Mutating a nanobody against ribosomal protein bS16

The starting design is a nanobody modelled against helices and a short strand of bacterial bS16, a protein of the small ribosomal subunit.

Target: MLKIRLRRVGAKNQPSYRVVVADARSPRDGRFVETIGHYNPRTDPPTVVIRPERAIYWLGQGAQPTKTAKRLLERTGILDMFQQVKAGASLEEVLAAAKEAEAKRLAEEAAAAEEVEEEAAPVPPEELPIAELGLSPRVVKALEEAELATAGDLLNLLAKGDAELLAVPGFGGKALEEVKEALRQRGLIEG

Starting nanobody: QVQLVESGGGSVQAGGSLRLSCAASGSLPDIVTIGWFRQAPGKEREGVAALFLVYGSTYYADSVKGRFTVSLDNAKNTVYLQMNSLKPEDTALYYCAARVTLDPSVPVARLFAYWGQGTQVTVSA

Folding the sequences together gives this model.
Amino acid sequence: MLKIRLRRVGAKNQPSYRVVVADARSPRDGRFVETIGHYNPRTDPPTVVIRPERAIYWLGQGAQPTKTAKRLLERTGILDMFQQVKAGASLEEVLAAAKEAEAKRLAEEAAAAEEVEEEAAPVPPEELPIAELGLSPRVVKALEEAELATAGDLLNLLAKGDAELLAVPGFGGKALEEVKEALRQRGLIEG
Amino acid sequence: QVQLVESGGGSVQAGGSLRLSCAASGSLPDIVTIGWFRQAPGKEREGVAALFLVYGSTYYADSVKGRFTVSLDNAKNTVYLQMNSLKPEDTALYYCAARVTLDPSVPVARLFAYWGQGTQVTVSA
């Protein structure tokens, strides 16, 4: 008898789970037929990923979900999709409807951006603090001691030529390249 | 934990092309959807494109359909947005974002839990 169950894979104090199909006689950490998803209760929101086409296939083969796996299948809407397939809908039709529903949610999420609880509006790139550019602590310290606070300050100096940044105490060619790469990654200079 | 870093922005003439990259650190199996969003000055943020990793399909807003293509490089844990035939109206700060759950009980405002810092795209007439 096949089961759909959770298999622990995370570090000892950081549990994470794979959603697997396995024989009921197999040990919990033993052999399994297929991995169909991932569950991490430690993220916010919790990570819940299950491949619907694979779950529906194994449910149709008679695989029995454990109590915890069933809850995940219910919360993701996959059991509802399976019931539609059992009632005569093709898997392709059910998946197409799910794709369209997700496209609609993306549009709604974009339209609701101003309702996000966190500060969603990004800092204009030129106002980005240098500490947030991903530079090494040594480079950040040298720039701060030179009173360069933002990516805009760096851009202003680079517009005058590389020599202006190379004149910063403790700031050499490797640091200059590090700054240029960080700015390039954000589209602030051409690479 | 998922961290996203965009790159590839810049300035281009109308009709030109750019390719944006969204590099994900952490585990791609934790990600359900990578979405691309943009926000022009004085306008609301809008969803542009998405890659639904669970379903293996893509979404494009009508304003970019046929011009933009989203793709995945599993080896580099990187999602790309290829932008062709760029117009001045495409000028915006572009973000990638990650949705990590299929659970519909998560409020819409929290569906995309991880956001990049953005990369600027400027299209000159």
């Amino acid at each position: 008898m096949l089961k759909i169950r959770l298999r622990r894979v995370g570090a000892k104090n950081q549990p994470s789970y794979r959603v697997v199909v396995a024989d009921a006689r197999s040990p919990r950490d033993g052999r399994f037929v297929e991995t169909i998803g991932h569950y991490n209760p430690r993220t916010d929101p919790p990570t819940v990923v299950i491949r619907p086409e694979r779950a529906i296939y194994w449910l149709g083969q008679g695989a029995q979900p454990t109590k915890t796996a069933k809850r995940l299948l219910e919360r993701t809407g996959i059991l509802d999709m399976f019931q539609q397939v059992k009632a005569g809908a093709s898997l392709e039709e059910v998946l197409a409807a799910a794709k369209e529903a997700e496209a609609k949610r993306l549009a709604e999420e974009a339209a609701a951006a101003e309702e996000v609880e966190e500060e969603a509006a990004p800092v204009p790139p030129e106002e980005l603090p240098i500490a947030e550019l991903g530079l090494s602590p040594r480079v950040v310290k040298a720039l701060e001691e030179a009173e360069l606070a933002t990516a805009g300050d760096l851009l202003n100096l680079l517009a005058k030529g590389d020599a202006e940044l190379l004149a910063v105490p403790g700031f050499g060619g490797k640091a200059l390249e590090e700054v240029k790469e960080a700015l390039r990654q954000r589209g602030l200079i051409e690479g | 934990q998922v961290q996203l870093v965009e790159s590839g922005g810049g300035s281009v003439q109308a009709g030109g092309s750019l390719r944006l990259s969204c590099a994900a650190s952490g585990s791609l199996p934790d990600i359900v959807t990578i979405g691309w969003f943009r926000q022009a000055p004085g306008k609301e943020r809008e969803g542009v494109a998405a890659l639904f990793l669970v379903y293996g399909s893509t979404y494009y807003a009508d304003s970019v359909k046929g011009r933009f293509t989203v793709s995945l490089d599993n080896a580099k844990n990187t999602v790309y947005l290829q932008m062709n035939s760029l117009k001045p109206e495409d000028t915006a700060l572009y973000y990638c974002a990650a949705r990590v759950t299929l659970d519909p009980s998560v409020p819409v405002a929290r569906l995309f839990a991880y956001w990049g810092q953005g990369t600027q795209v400027t299209v000159s007439a």

Numbering is sequential along each chain, not an antibody scheme. The binder's CDR3 loop pairs its backbone with target Val48, while CDR2 and part of the framework lie along the target helix carrying Glu102, Leu106 and Glu109. All structures and binding changes here are computer predictions, not laboratory measurements. Each step mutates the best design so far, called the baseline.

Problem: What happens on changing the binder's Phe52 to Tyr in CDR2 and Arg99 to Leu in CDR3?

Solution: Computed binding goes down, and the variant cannot be placed reliably. Both original residues touch target Glu102, Arg99 through a salt bridge. Leucine cannot supply that charge, a plausible cost, although either mutation could be responsible.

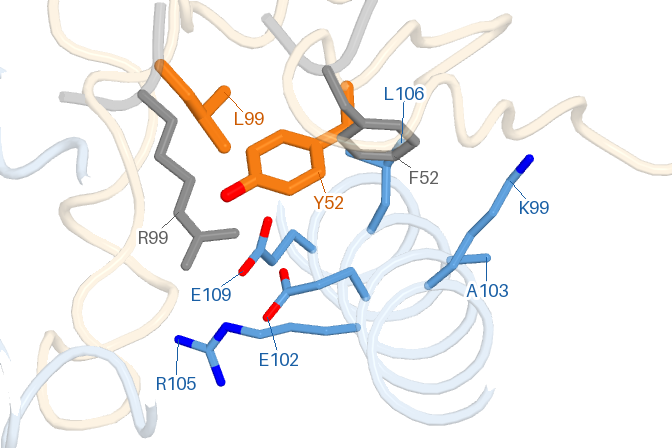
Phe52 to Tyr and Arg99 to Leu near target Glu102 and Arg105, with old side chains gray, new ones orange and target residues blue. The close-ups each come from a single predicted structure, whose polar contacts are dashed; the text counts only contacts that most of the models share.

Problem: How about Val100 to Leu with Val108 to Arg, both in CDR3?

Solution: The pair is predicted to be damaging. Val100 makes a backbone hydrogen bond with target Val48, and Val108 rests on target Glu109. Arginine might seem suited to that acidic neighbour, but no dependable structure emerges to explain the result.

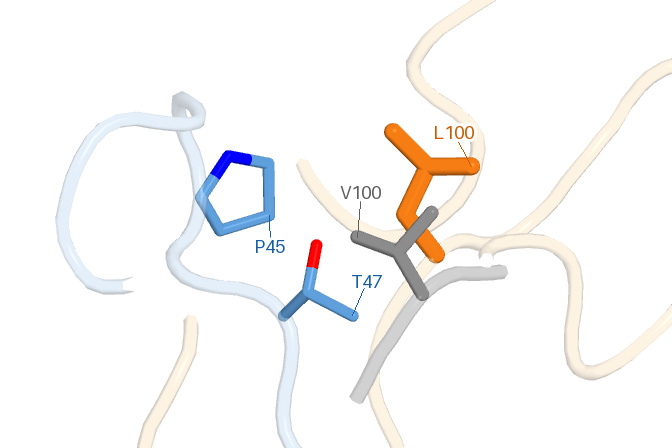
Val100 to Leu beside target Pro45 and Thr47.

Problem: What if Phe52 to Tyr comes with Phe112 to Leu in CDR3?

Solution: Again computed binding goes down, with the placement uncertain. Phe112 covers target Leu106 and Glu109, which a smaller leucine may do less well. The tyrosine is also suspect, but is never tested alone.

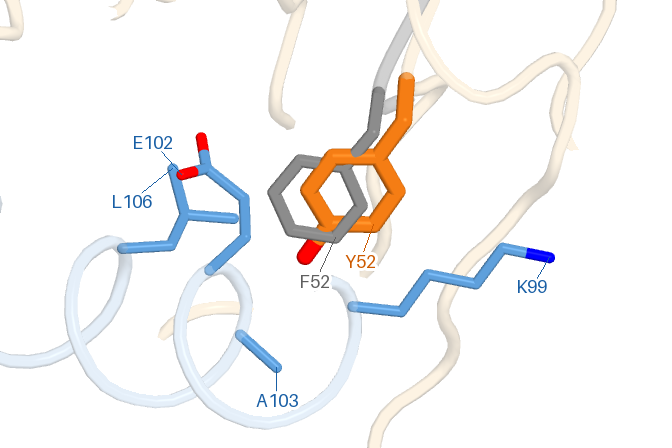
Phe52 to Tyr among target Lys99, Glu102, Ala103 and Leu106.

Problem: What follows from Asp30 to Leu in CDR1 and Leu102 to Thr in CDR3?

Solution: This step is predicted to be damaging. Asp30 only grazes the target, whereas Leu102 bonds to the backbone of target Val48 and leans on target Thr76. A short, branched threonine may fit poorly there, though the new contacts are too uncertain to tell.

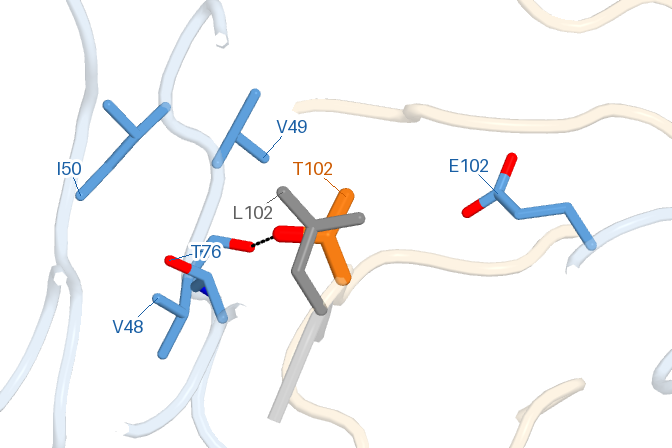
Leu102 to Thr near target Val48, Ile50 and Thr76.

Problem: What does Gly56 to Asp do in CDR2?

Solution: Computed binding goes up sharply. Glycine has no lasting contact, but aspartate forms a salt bridge with target Arg51, apparently outweighing the like charge of nearby target Glu53. Elsewhere, binder Arg45 pairs with target Glu117, and binder Thr101 settles against target Pro45. Asp56 joins the baseline.

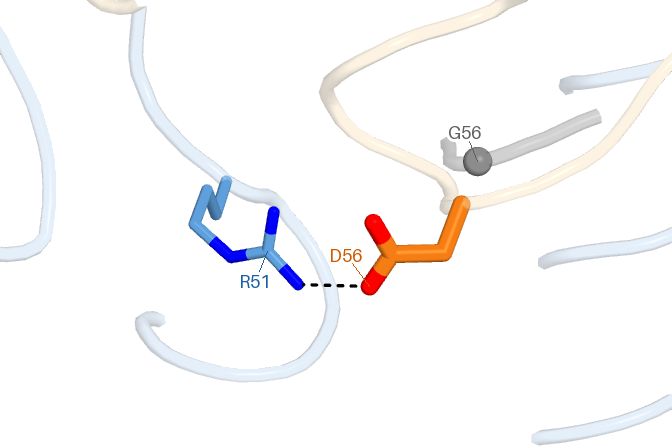
Gly56 to Asp beside target Arg51.

Problem: And next door, Ser57 to Asn?

Solution: It is predicted to be severely damaging. Either side chain touches target Lys99. The new contacts of binder Arg45 and Thr101 vanish while hydrogen bonds appear elsewhere, so the contacts do not readily explain so large a drop.

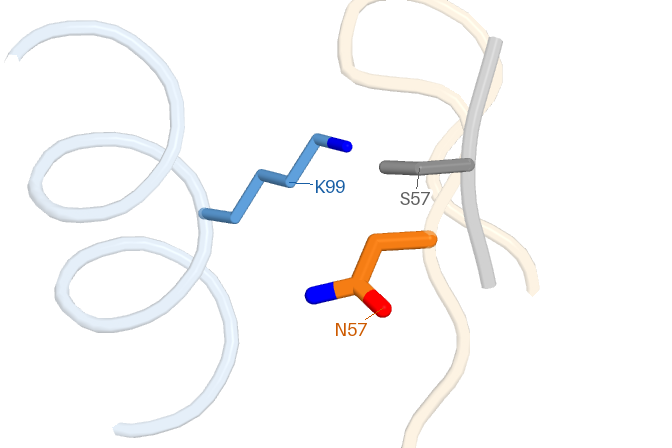
Ser57 to Asn beside target Lys99.

Problem: How does Leu111 to Trp in CDR3 fare?

Solution: Computed binding goes down steeply. Leucine lies against target Arg105, and tryptophan reaches target Leu106 too. However, the binder shifts, and its framework Phe37 loses target Leu106, Glu109 and Ala110. The bulky ring seems to gain its contact by dislodging others.

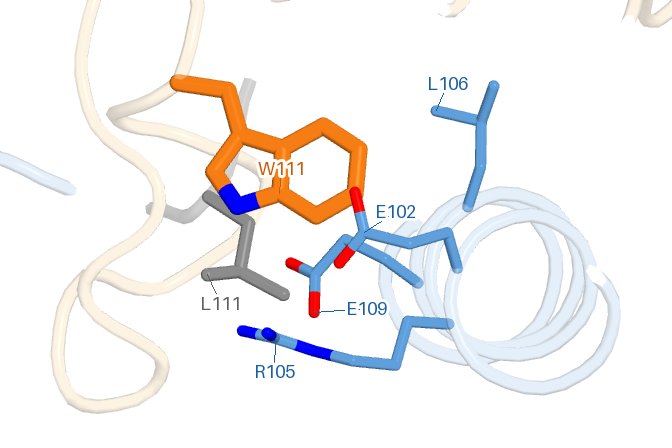
Leu111 to Trp near target Arg105, Leu106 and Glu109.

Problem: What of Val106 to Leu and Phe112 to Ser, both in CDR3?

Solution: Together they are predicted to be very damaging. Position 106 loosens its contact with target Pro45. Ser112 hydrogen-bonds to target Glu109 but gives up the ring's packing on target Leu106, which binder Ala50 also loses. New polar bonds probably cannot replace that hydrophobic cover.

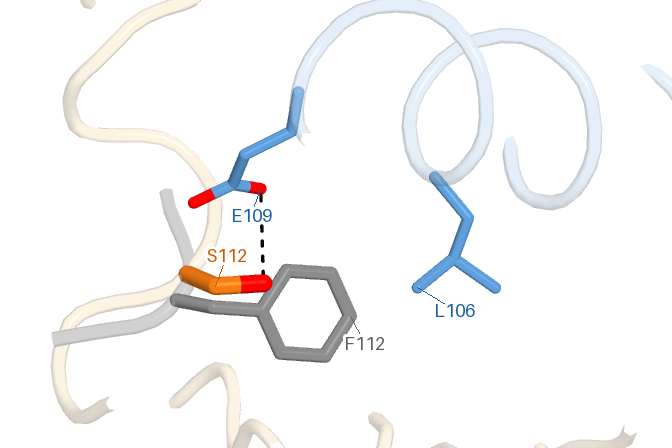
Phe112 to Ser beside target Leu106 and Glu109.

Problem: Within the same loop, what comes of Arg99 to Tyr and Thr101 to Gly?

Solution: Computed binding goes far down. The salt bridge to target Glu102 disappears, as do the threonine's contacts with target Pro45 and Pro46. Gly101 bonds to the backbone of target Val48, but binder Val100 and Leu102 no longer do, suggesting that the strand pairing has slipped.

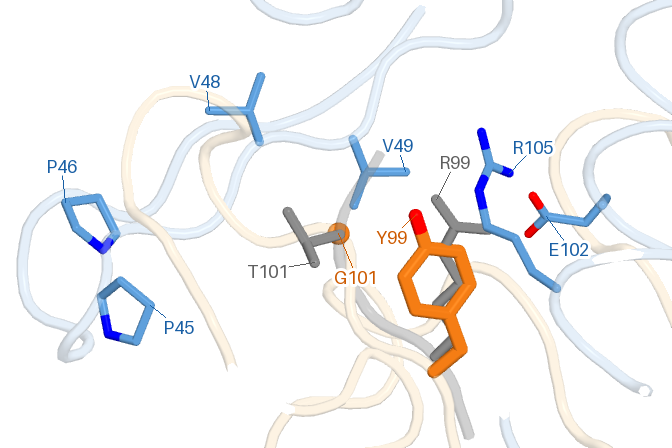
Arg99 to Tyr and Thr101 to Gly near target Pro45, Val48 and Glu102.

Problem: What is the effect of Ala50 to Val in CDR2?

Solution: The mutation is predicted to be highly damaging and yields no trustworthy arrangement. Alanine's methyl group sits against target Leu106, where there may be no room for a branched side chain.

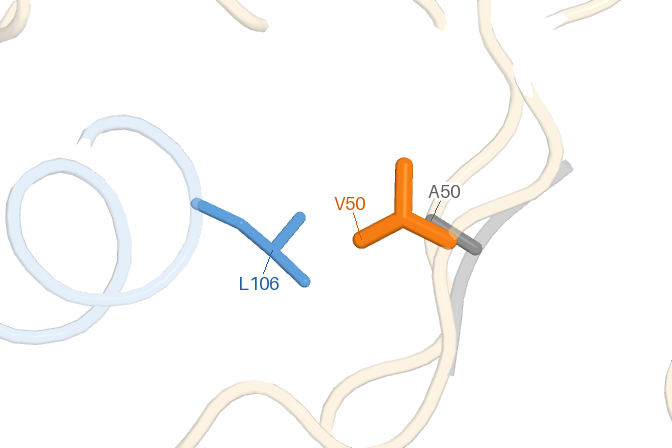
Ala50 to Val, overlaid on the baseline's pose, beside target Leu106.

Problem: And Thr101 to Ile, on its own?

Solution: Computed binding goes down a long way, leaving the binder's position unresolved. Threonine touches target Pro45 and hydrogen-bonds to the backbone of target Pro46. Isoleucine is similarly branched but larger and lacks the hydroxyl, so the missing bond or the extra bulk probably matters.

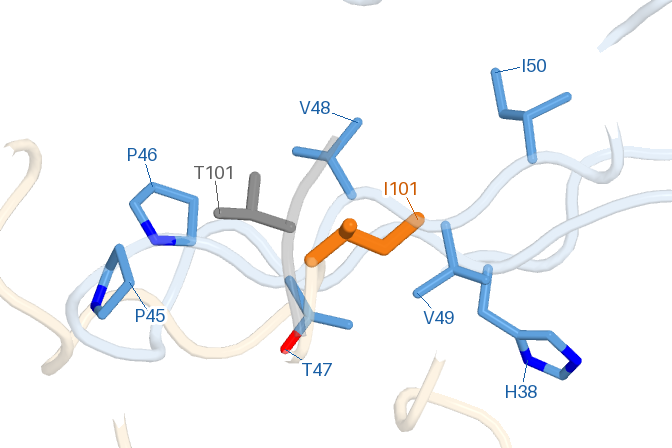
Thr101 to Ile, overlaid on the baseline's pose, near target Pro45 and Pro46.

Problem: What if Val54 to Gln in CDR2 accompanies Thr101 to Tyr?

Solution: This combination is predicted to be strongly damaging, with no reliable complex to inspect. Glutamine puts a polar group where valine meets target Pro52, and tyrosine is probably too long to reproduce the threonine's hydrogen bond.

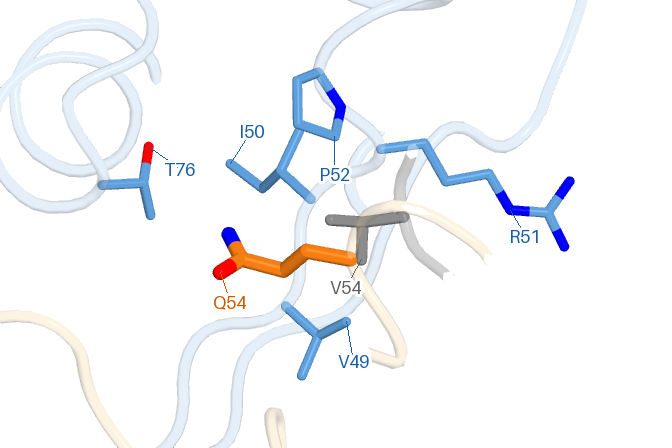
Val54 to Gln near target Arg51 and Pro52.

Problem: How do Asp30 to Asn and Leu102 to Gln fare?

Solution: They are predicted to be advantageous, and both enter the baseline. Asn30 rests against target His38, which aspartate only brushes. Gln102 keeps the contacts with target Val48 and Thr76, touches target Val49 and hydrogen-bonds to the backbone of target Ile50. Glutamine may have the reach that threonine lacks, though neither mutation is isolated.

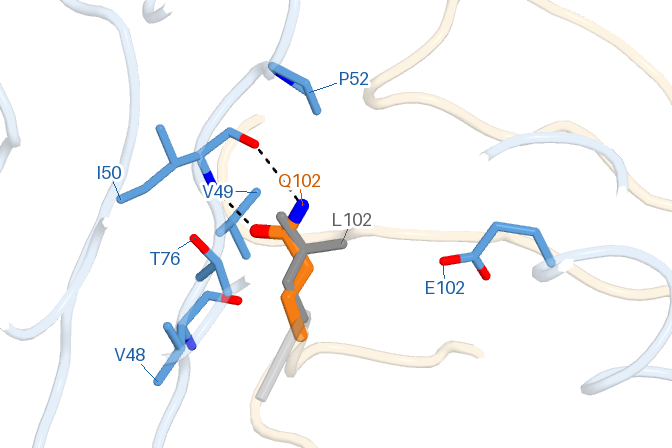
Leu102 to Gln among target Val48, Val49, Ile50 and Thr76.

Problem: What happens with Arg99 to Ile and Tyr114 to Thr in CDR3?

Solution: Computed binding goes down. Isoleucine forfeits the salt bridge to target Glu102, and position 114 loses its faint contact with target Thr43 and Asp44. Binder Ala50 and Ala113 also lose their packing. The missing charge is a likely contributor.

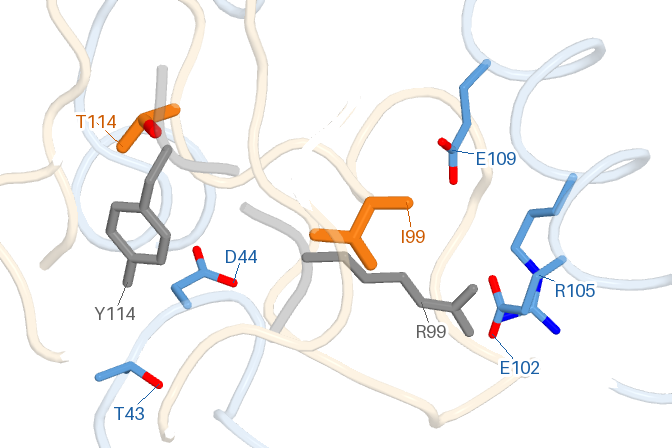
Arg99 to Ile and Tyr114 to Thr near target Asp44, Glu102 and Glu109.

Problem: What about Phe52 to Leu in CDR2 with Pro107 to Ser in CDR3?

Solution: Computed binding goes up, and both are kept. Position 52 moves from target Glu102 and Ala103 to target Lys99, while binder Thr33 gains a hydrogen bond to that glutamate. Binder Arg110 switches its salt bridge from target Asp44 to Glu109. Neither residue at 107 makes a lasting contact, but serine could reshape the loop, so the credit cannot be divided.

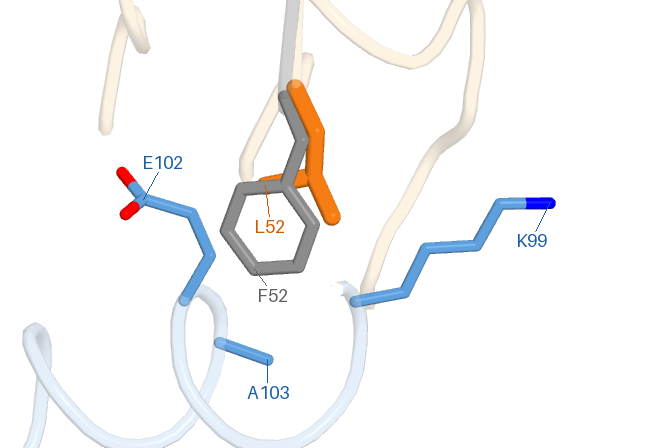
Phe52 to Leu near target Lys99, Glu102 and Ala103.

The best design overall carries Asp30 to Asn, Phe52 to Leu, Gly56 to Asp, Leu102 to Gln and Pro107 to Ser. Its computed binding is far above that of the start, and its interface is predicted with confidence.

Final nanobody: QVQLVESGGGSVQAGGSLRLSCAASGSLPNIVTIGWFRQAPGKEREGVAALLLVYDSTYYADSVKGRFTVSLDNAKNTVYLQMNSLKPEDTALYYCAARVTQDPSVSVARLFAYWGQGTQVTVSA

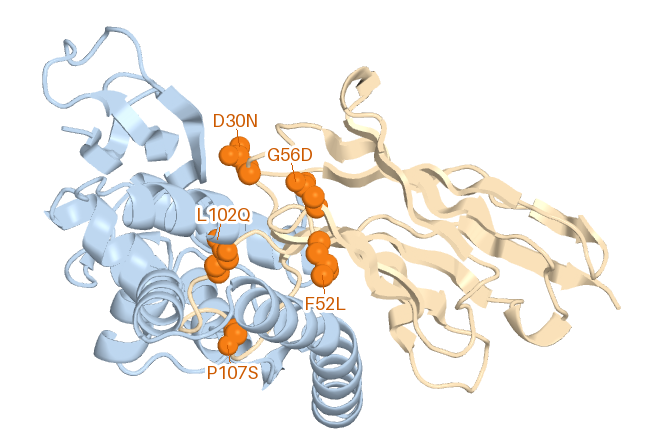
The final complex, with the target pale blue, the binder pale orange and side chains that differ from the start as orange spheres.

What, then, does this target want? Along its strand, the predictions favor backbone pairing with Val48 through binder positions 100 and 102, with threonine between them and a long polar glutamine at 102, accompanied by Asn30. They also favor complementary charges: binder Asp56 facing target Arg51, the only gain traced to a single mutation, and probably binder Arg99 facing target Glu102.

On the helix, they favor hydrophobic cover of target Leu106 by binder Phe37, Tyr59, Phe112 and a small Ala50, with leucine at 52 when paired with Ser107. They argue against extra bulk at binder positions 50 and 111, asparagine at 57, replacing Thr101, and combinations that remove Arg99 or the ring of Phe112.